# Side-chain swaps in a minibinder against a polymerase nucleotidyl transferase domain

The target is a polymerase nucleotidyl transferase domain-containing protein from the PVC group.

Target sequence: MACEQAAAVYGESAMRLEELKKHTKRLCEEQHVRRLDLFGSRARHDARKGSDYDFVAEFEQLAPEEFGRYYFDLLHGLEDMLHAPVDLLTYEGIRKPALRENIERQRVKIYERQD

Starting binder: RRELLRLAEEIVENAEKGNTDATIELIRRFIDMFPDDDDDDADNLFYIVSYHLGGSSPEAREALAAFQ

Here is the predicted structure of the unmutated complex.
Amino acid sequence: MACEQAAAVYGESAMRLEELKKHTKRLCEEQHVRRLDLFGSRARHDARKGSDYDFVAEFEQLAPEEFGRYYFDLLHGLEDMLHAPVDLLTYEGIRKPALRENIERQRVKIYERQD
Amino acid sequence: RRELLRLAEEIVENAEKGNTDATIELIRRFIDMFPDDDDDDADNLFYIVSYHLGGSSPEAREALAAFQ
């Protein structure tokens, strides 16, 4: 039941969503990510082959001089893992309430740090 | 778009290395390339660069602050 519903949301298969969660766990831990969510066409299950992956992340509280490095390392890690282009937003950087509302409406949780 | 991303990454890398002159030049190119219309990815990159530069040289921060 949950696997079939996840496939509908992800747009391809439940195995891909579970694989995505499994493979991103270590990457997110290494890059000090508090939360990672998928949104966009991949989350709405209407992606075409070759479509970008859209993620939004929240990072742990980081020093300014560390933030950019972890952001780009996360981005490259996701692209390497998925072998596809990735658009990566940050909750910290969203200025528009409408964008945040759109993301919250469609997001699929990929990773969340347990405290 | 991918060029803007590359510039943002180069800014971060050069700022970390303390290459102030290179960082300022990269910021100017970033601003010159910045889209005129709404672009959520570009806005996110502006945040990344601005926040990262909060810990770098006053010259780099001043160059970015001139951007509107």

Every structure and outcome here comes from computational prediction and assessment of the interface, not from measurement.

## D41V/Y47F

Problem: In binder helix 3, D41 lies near the like-charged target D87, and Y47 touches target F67, E92 and G93. Where does D41V/Y47F stand against the reference, the best design so far and initially the starting binder?

Solution: Level in predicted binding, and only improvements are carried forward. V41 meets D87 without repulsion and F47 keeps the ring's contacts. Losses elsewhere, including binder D43's salt bridge to target R95, may cancel any benefit.

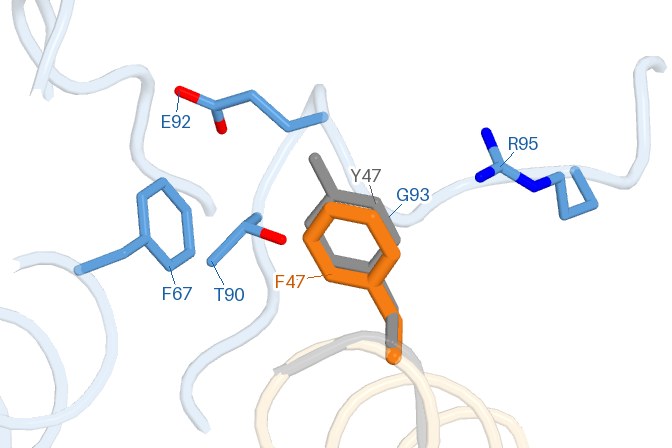
Y47F beside target F67, E92 and G93, with the old side chain gray, the new one orange and target residues blue. These views use one predicted model apiece and draw its polar contacts as dashes; a bond that most other predictions lack is treated as absent in the text.

## A8L/D41E

Problem: A8, in binder helix 1, grazes target F72, while D41 sits near target D87. Is A8L/D41E a downgrade?

Solution: Yes, a predicted downgrade. L8 rests on F72 and E41 reaches target L89, but its charge now lies near target D54 as well as D87. Binder N44 also loses hydrogen bonds to target Y71 and L88. Repulsion and disturbed bonding may outweigh the added packing.

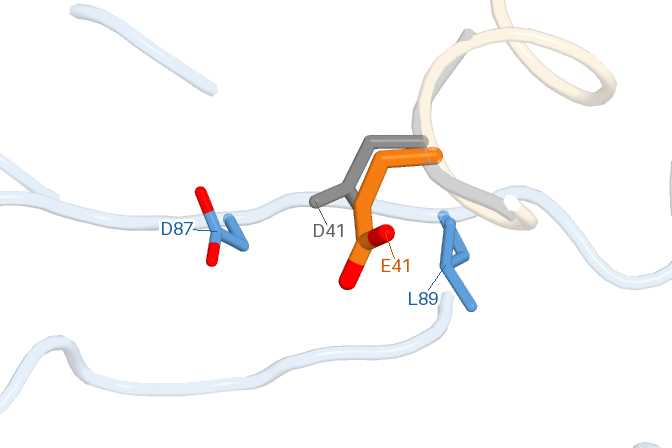
D41E beside target D87 and L89.

## L5Y/Y51K

Problem: L5, in binder helix 1, touches target F72 and L75. Y51, in helix 3, touches target P64 and F67 and hydrogen-bonds to the L62 backbone. Is L5Y/Y51K worth pursuing?

Solution: Yes, it is predicted to bind better and becomes the reference. Y5 keeps L75 and hydrogen-bonds to target D87, while K51 keeps F67 and forms a salt bridge with target E92. Each gives a target acid a partner while retaining some packing, so either could be responsible.

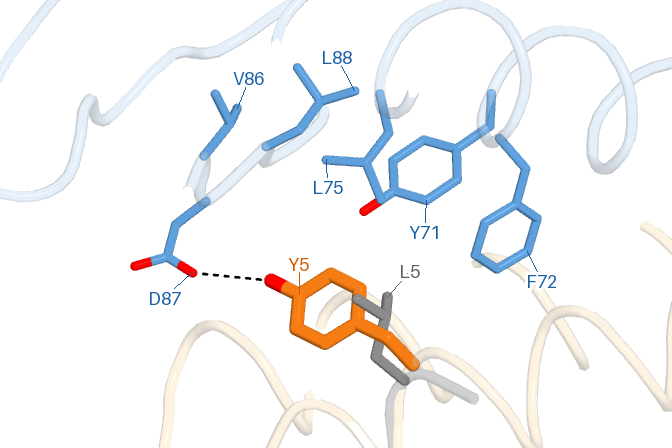
L5Y among target F72, L75 and D87.

## D40F/N44R

Problem: In binder helix 3, D40 pairs with target K96 and touches L99. N44 touches target L89 and hydrogen-bonds to Y71, T90 and the backbone of L88 and T90. Where does D40F/N44R stand?

Solution: Far behind the reference in predicted binding. F40 touches K96 without a salt bridge. R44 pairs with target D87, but the asparagine's hydrogen bonds vanish, as does binder Y5's bond to D87. The new charge pair probably cannot repay these losses.

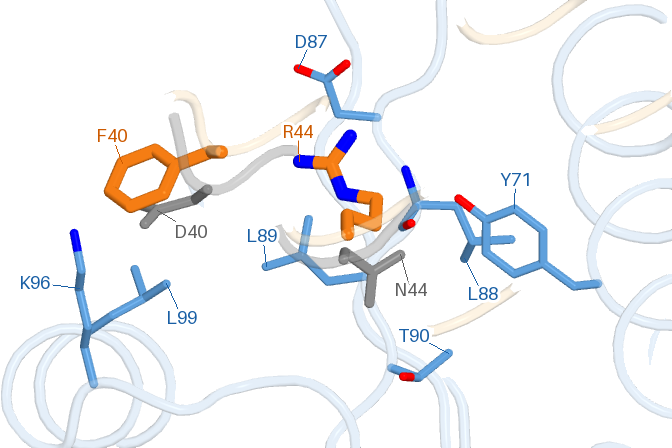
D40F/N44R with target Y71, D87, T90 and K96.

## Y5M/E9V

Problem: In binder helix 1, Y5 touches target L75 and bonds to D87. E9 lies against target F72 and H76, hydrogen-bonding to the latter. Should Y5M/E9V count as a downgrade?

Solution: Yes, as modelled. M5 keeps L75 and V9 keeps F72, but neither preserves its predecessor's hydrogen bond, and binder R2 loses its salt bridge to target E79. Nonpolar contact alone seems insufficient here.

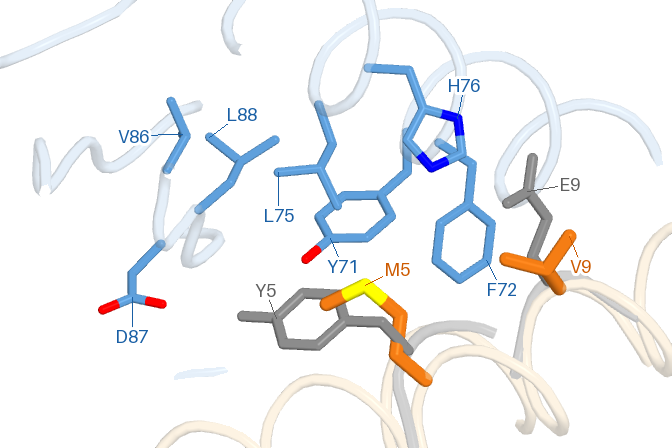
Y5M/E9V with target F72, L75, H76 and D87.

## E16R/K51M

Problem: E16, in binder helix 1, forms a salt bridge with target R69. K51 forms one with target E92 and touches F67. Is E16R/K51M worth pursuing?

Solution: Not for binding, which is predicted to be essentially unchanged. R16 still touches R69 despite the like charge, and M51 lies against target P64 and F67. Either these salt bridges matter little or methionine's packing compensates.

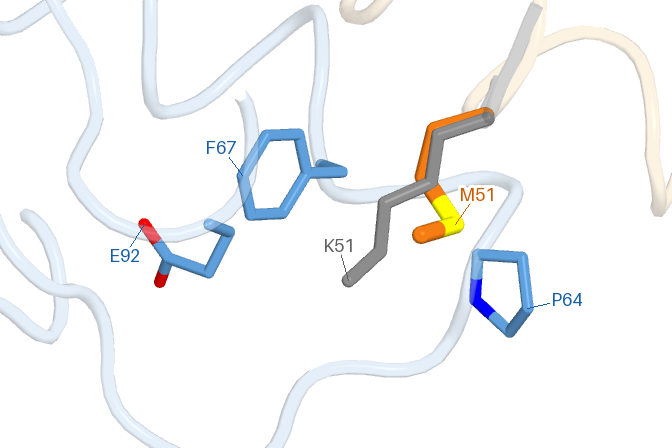
K51M beside target P64, F67 and E92.

## V12G/N44S

Problem: V12, in binder helix 1, covers target G68 and F72. N44 bonds to target Y71 and the L88–T90 strand. How does V12G/N44S compare with the reference?

Solution: It is predicted to fall behind. G12 makes no lasting contact. S44 keeps target L89 and the T90 backbone bond but loses the other hydrogen bonds, perhaps because serine is too short. Glycine may also loosen the helix.

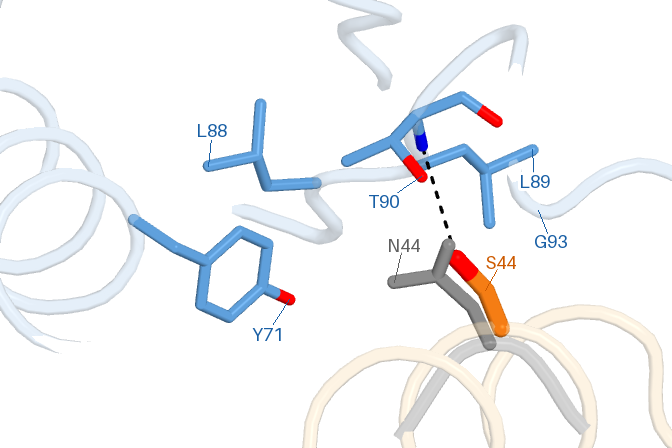
N44S beside target Y71, L88, L89 and T90.

## E9S/V12S

Problem: Binder E9 and V12 both touch target F72, with E9 also bonding to target H76 and V12 meeting target G68. Is E9S/V12S a step down?

Solution: Yes, a computed step down. Both serines still reach F72, but the H76 and G68 contacts disappear. Small polar side chains probably cover this target helix poorly.

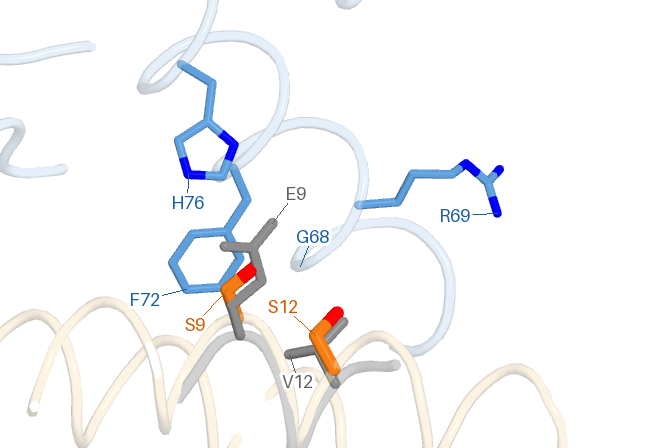
E9S/V12S with target G68, F72 and H76.

## R2P/V12A

Problem: R2, at the start of binder helix 1, pairs with target E79 and bonds to the V86 backbone. V12 touches target G68 and F72. Does R2P/V12A merit pursuit?

Solution: Not for binding, which is expected to stay about the same. P2 has no steady partner, A12 only brushes G68, and binder Y5 loses its bond to target D87. The contacts do not explain this tolerance.

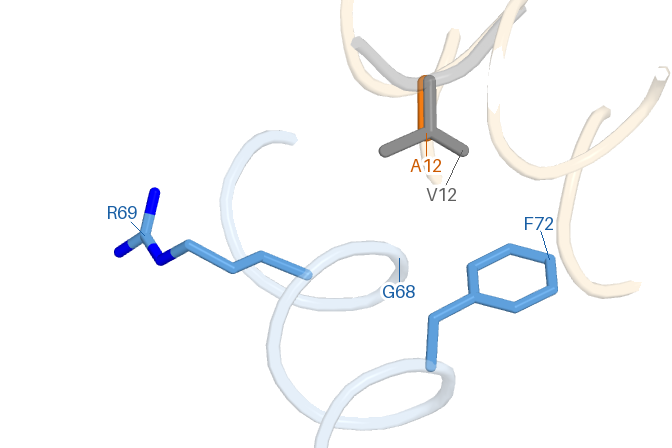
V12A beside target G68, R69 and F72.

## N44M/I48L

Problem: Binder N44 bonds to target Y71, L88 and T90. A helical turn away, I48 rests on target F67 and Y71. Where does N44M/I48L stand?

Solution: Behind the reference, by prediction. M44 touches target L89 and T90 without hydrogen bonding. L48 adds target G68 and F72, while binder L45 loses F72. Missing polar bonds or displaced neighbors could explain why broader contact does not pay.

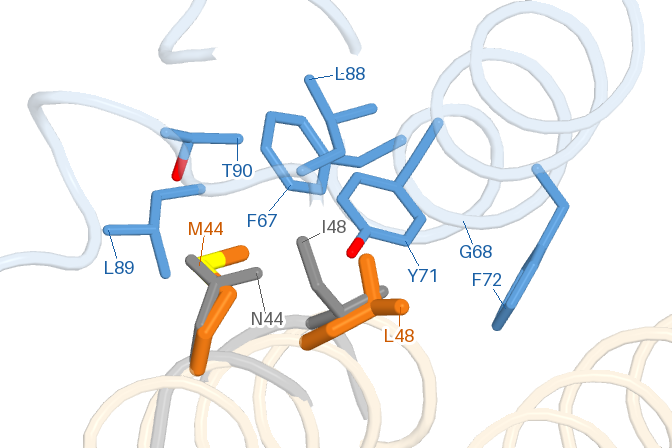
N44M/I48L among target F67, Y71, F72, L89 and T90.

## E16I/L45M

Problem: Binder E16 pairs with target R69, and L45, in helix 3, sits against target Y71 and F72. Is E16I/L45M a downgrade?

Solution: Yes, a predicted one. I16 touches R69 without a salt bridge, and M45 retains both rings. Since E16R/K51M tolerates losing that bridge, suspicion falls on the more flexible methionine, though this mutant does not isolate it.

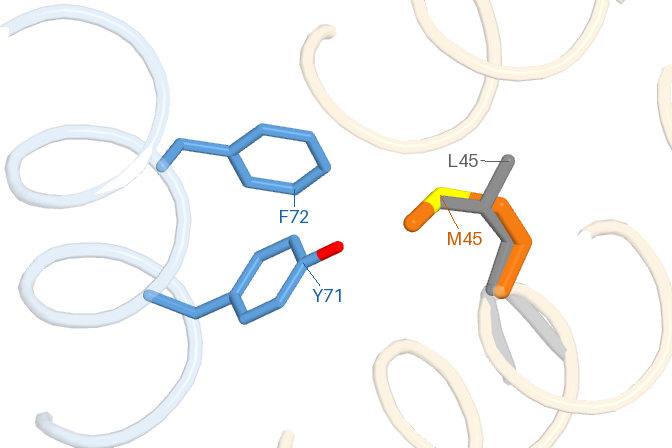
L45M beside target Y71 and F72.

## Y47F/K51V

Problem: Binder Y47 and K51 both touch target F67 and engage E92, through a hydrogen bond and a salt bridge respectively. Is Y47F/K51V worth taking further?

Solution: Not for binding, where the prediction is level. F47 keeps target F67, E92 and G93, and V51 meets target P64 and F67. Polar links to E92 appear dispensable when packing persists.

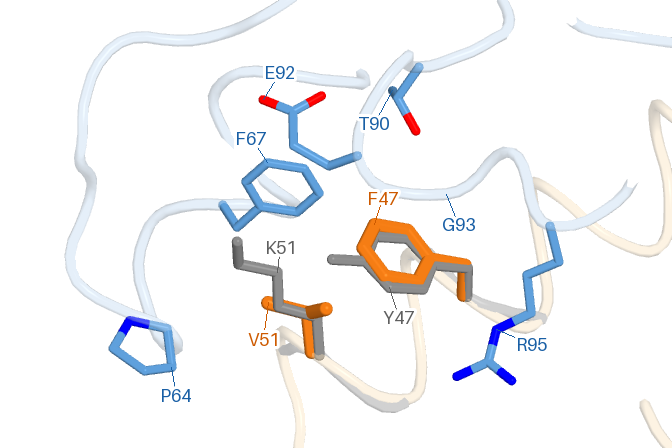
Y47F/K51V with target P64, F67, E92 and G93.

## D41V/L45M

Problem: Binder D41 touches the like-charged target D87, and L45 touches target Y71 and F72. Where does D41V/L45M place?

Solution: Behind the reference in modelled binding. Both new residues keep the same partners and the repulsion is gone, so contacts do not explain it. L45M recurs from E16I/L45M, hinting that leucine's shape fits better.

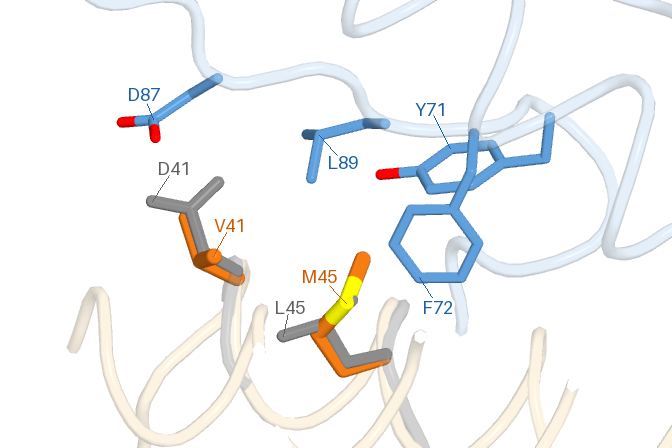
D41V/L45M with target Y71, F72 and D87.

## D43G/L45F

Problem: In binder helix 3, D43 skims target K96, while L45 lies against target Y71 and F72. Should D43G/L45F be considered a downgrade?

Solution: Yes, a large predicted downgrade. G43 only grazes target G93, and F45 keeps Y71 but loses F72. Binder A8 also loses F72, and binder Y5 its bond to target D87. The bulky ring may disturb the fit, and glycine may weaken the helix.

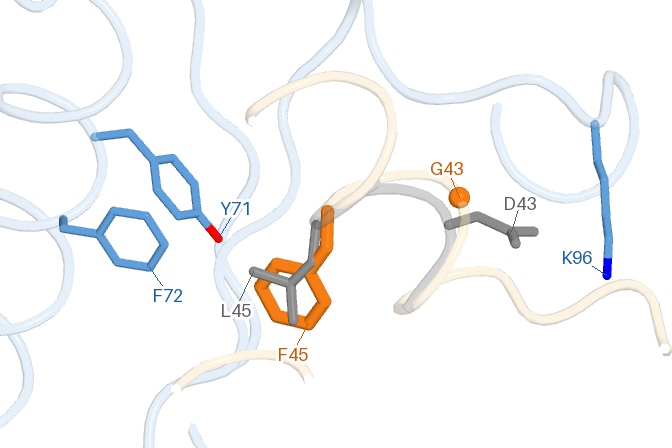
D43G/L45F with target Y71, F72 and K96.

## D43E/I48V

Problem: Binder D43 scarcely reaches target K96, and I48 rests on target F67 and Y71. Is D43E/I48V worth pursuing?

Solution: Yes, this mutant is predicted to bind better and becomes the reference. E43 has no steady target contact, V48 keeps both rings, and binder K51 gains target P64. Smaller valine may seat more easily, or glutamate may favor the helix, but the swaps are not tested separately.

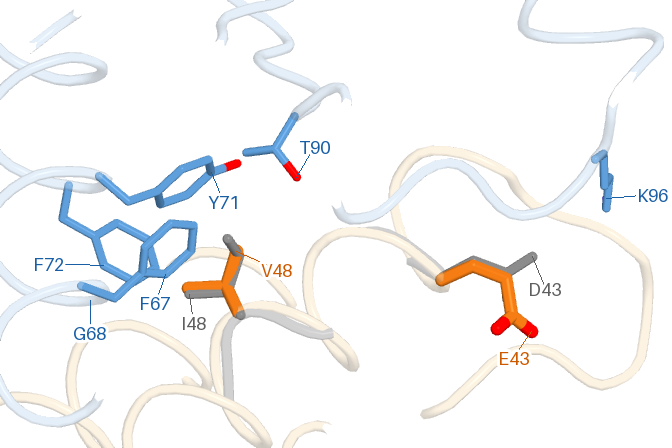
D43E/I48V with target F67, Y71 and K96.

## N44K/V48D

Problem: Binder N44 bonds to target Y71, L88 and T90, and V48 touches target F67 and Y71. Where does N44K/V48D stand?

Solution: Far behind the reference, by prediction. The binder cannot be placed reliably, so its new contacts are unknown. Burying charges beside aromatic rings, while removing asparagine's hydrogen bonds, is plausibly very costly.

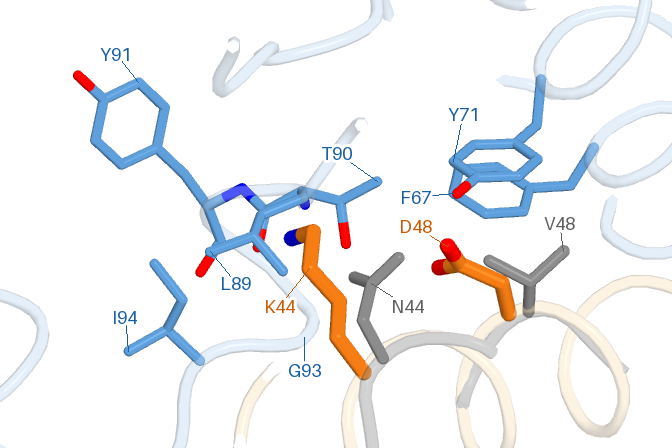
N44K/V48D overlaid on the reference's pose, with target F67, Y71, L89 and T90.

## N44M/Y47T

Problem: Binder N44 bonds to target Y71 and the L88–T90 strand. Y47 covers target F67, E92 and G93 and bonds to E92. Is N44M/Y47T a step down?

Solution: Yes, in computed binding. M44 touches target L89, T90 and G93 without hydrogen bonds, and T47 merely brushes target G93 and R95. Losing the amide, the ring or both probably accounts for the drop.

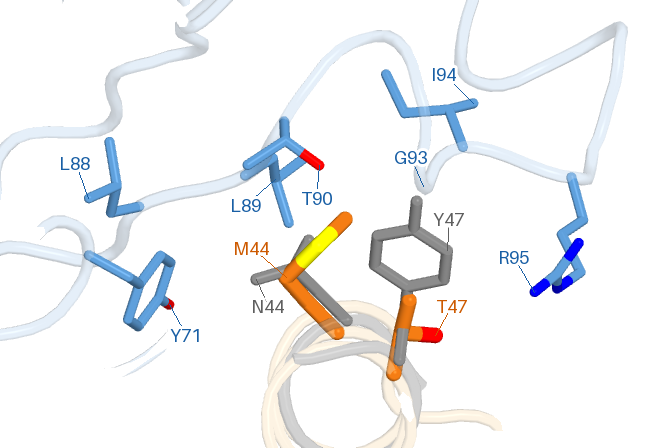
N44M/Y47T with target L89, T90, G93 and R95.

## Y5N/E9I

Problem: Binder Y5 touches target L75 and bonds to D87, while E9 touches target F72 and bonds to H76. Does Y5N/E9I deserve pursuit?

Solution: No, it is expected to bind worse. N5 hardly reaches F72 and L75, and I9 touches F72 and H76 without bonding. As with Y5M/E9V, the hydrogen bonds disappear, suggesting that they help collectively.

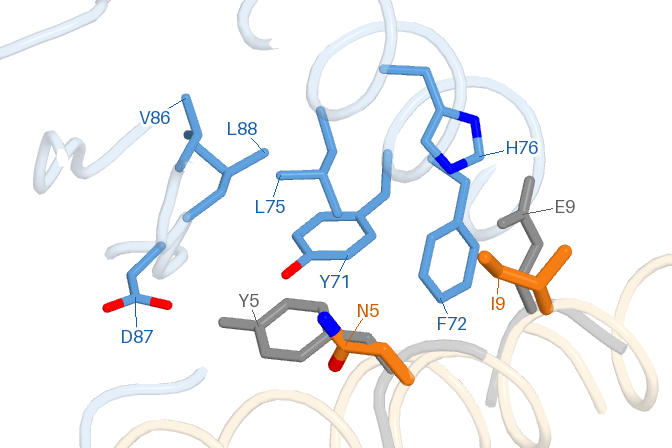
Y5N/E9I with target F72, L75, H76 and D87.

## E16F/Y47F

Problem: Binder E16 pairs with target R69, and Y47 covers target F67, E92 and G93, bonding to E92. How does E16F/Y47F compare with the reference?

Solution: It trails in predicted binding. Both phenylalanines keep the packing but lose the polar links, and binder K51 leaves target P64. Earlier mutants tolerate losing each link, so the cause is unclear, though a hydrophobic residue may suit position 16 poorly.

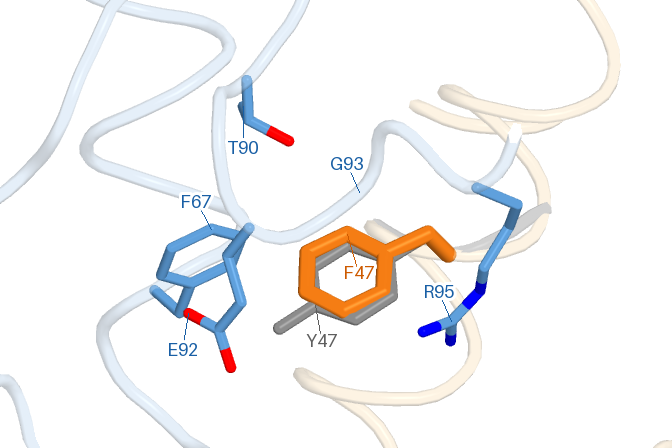
Y47F beside target F67, E92 and G93.

## What the target wants

The best predicted design carries L5Y/D43E/I48V/Y51K: RRELYRLAEEIVENAEKGNTDATIELIRRFIDMFPDDDDDDAENLFYVVSKHLGGSSPEAREALAAFQ

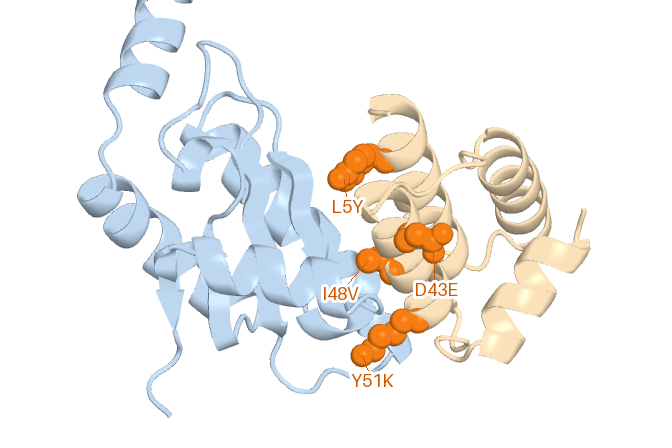
The final complex, with the target pale blue, the binder pale orange and the L5Y/D43E/I48V/Y51K side chains as orange spheres.

The predictions favor moderately sized, branched hydrophobic side chains against target F67, Y71 and F72, namely leucine at binder position 45 and valine at 48. Beside them, they favor binder N44, whose amide can both donate and accept hydrogen bonds at target Y71 and the L88–T90 strand. Every mutant replacing N44 or L45 fares worse, although each includes a second swap.

On binder helix 1, they favor side chains that both pack and hydrogen-bond: Y5 toward target L75 and D87, and E9 toward target F72 and H76. Binder position 47 appears to want an aromatic ring, while 51 accepts lysine, methionine or valine against target F67. Position 12 tolerates alanine, and individual salt bridges often seem expendable.

The predictions disfavor designs with charges at binder positions 44 and 48, methionine or phenylalanine at 45, hydrophobic residues at 16, or glycine within the contacting helices. Above all, they argue against trading the hydrogen bonds of binder N44 for extra nonpolar contact.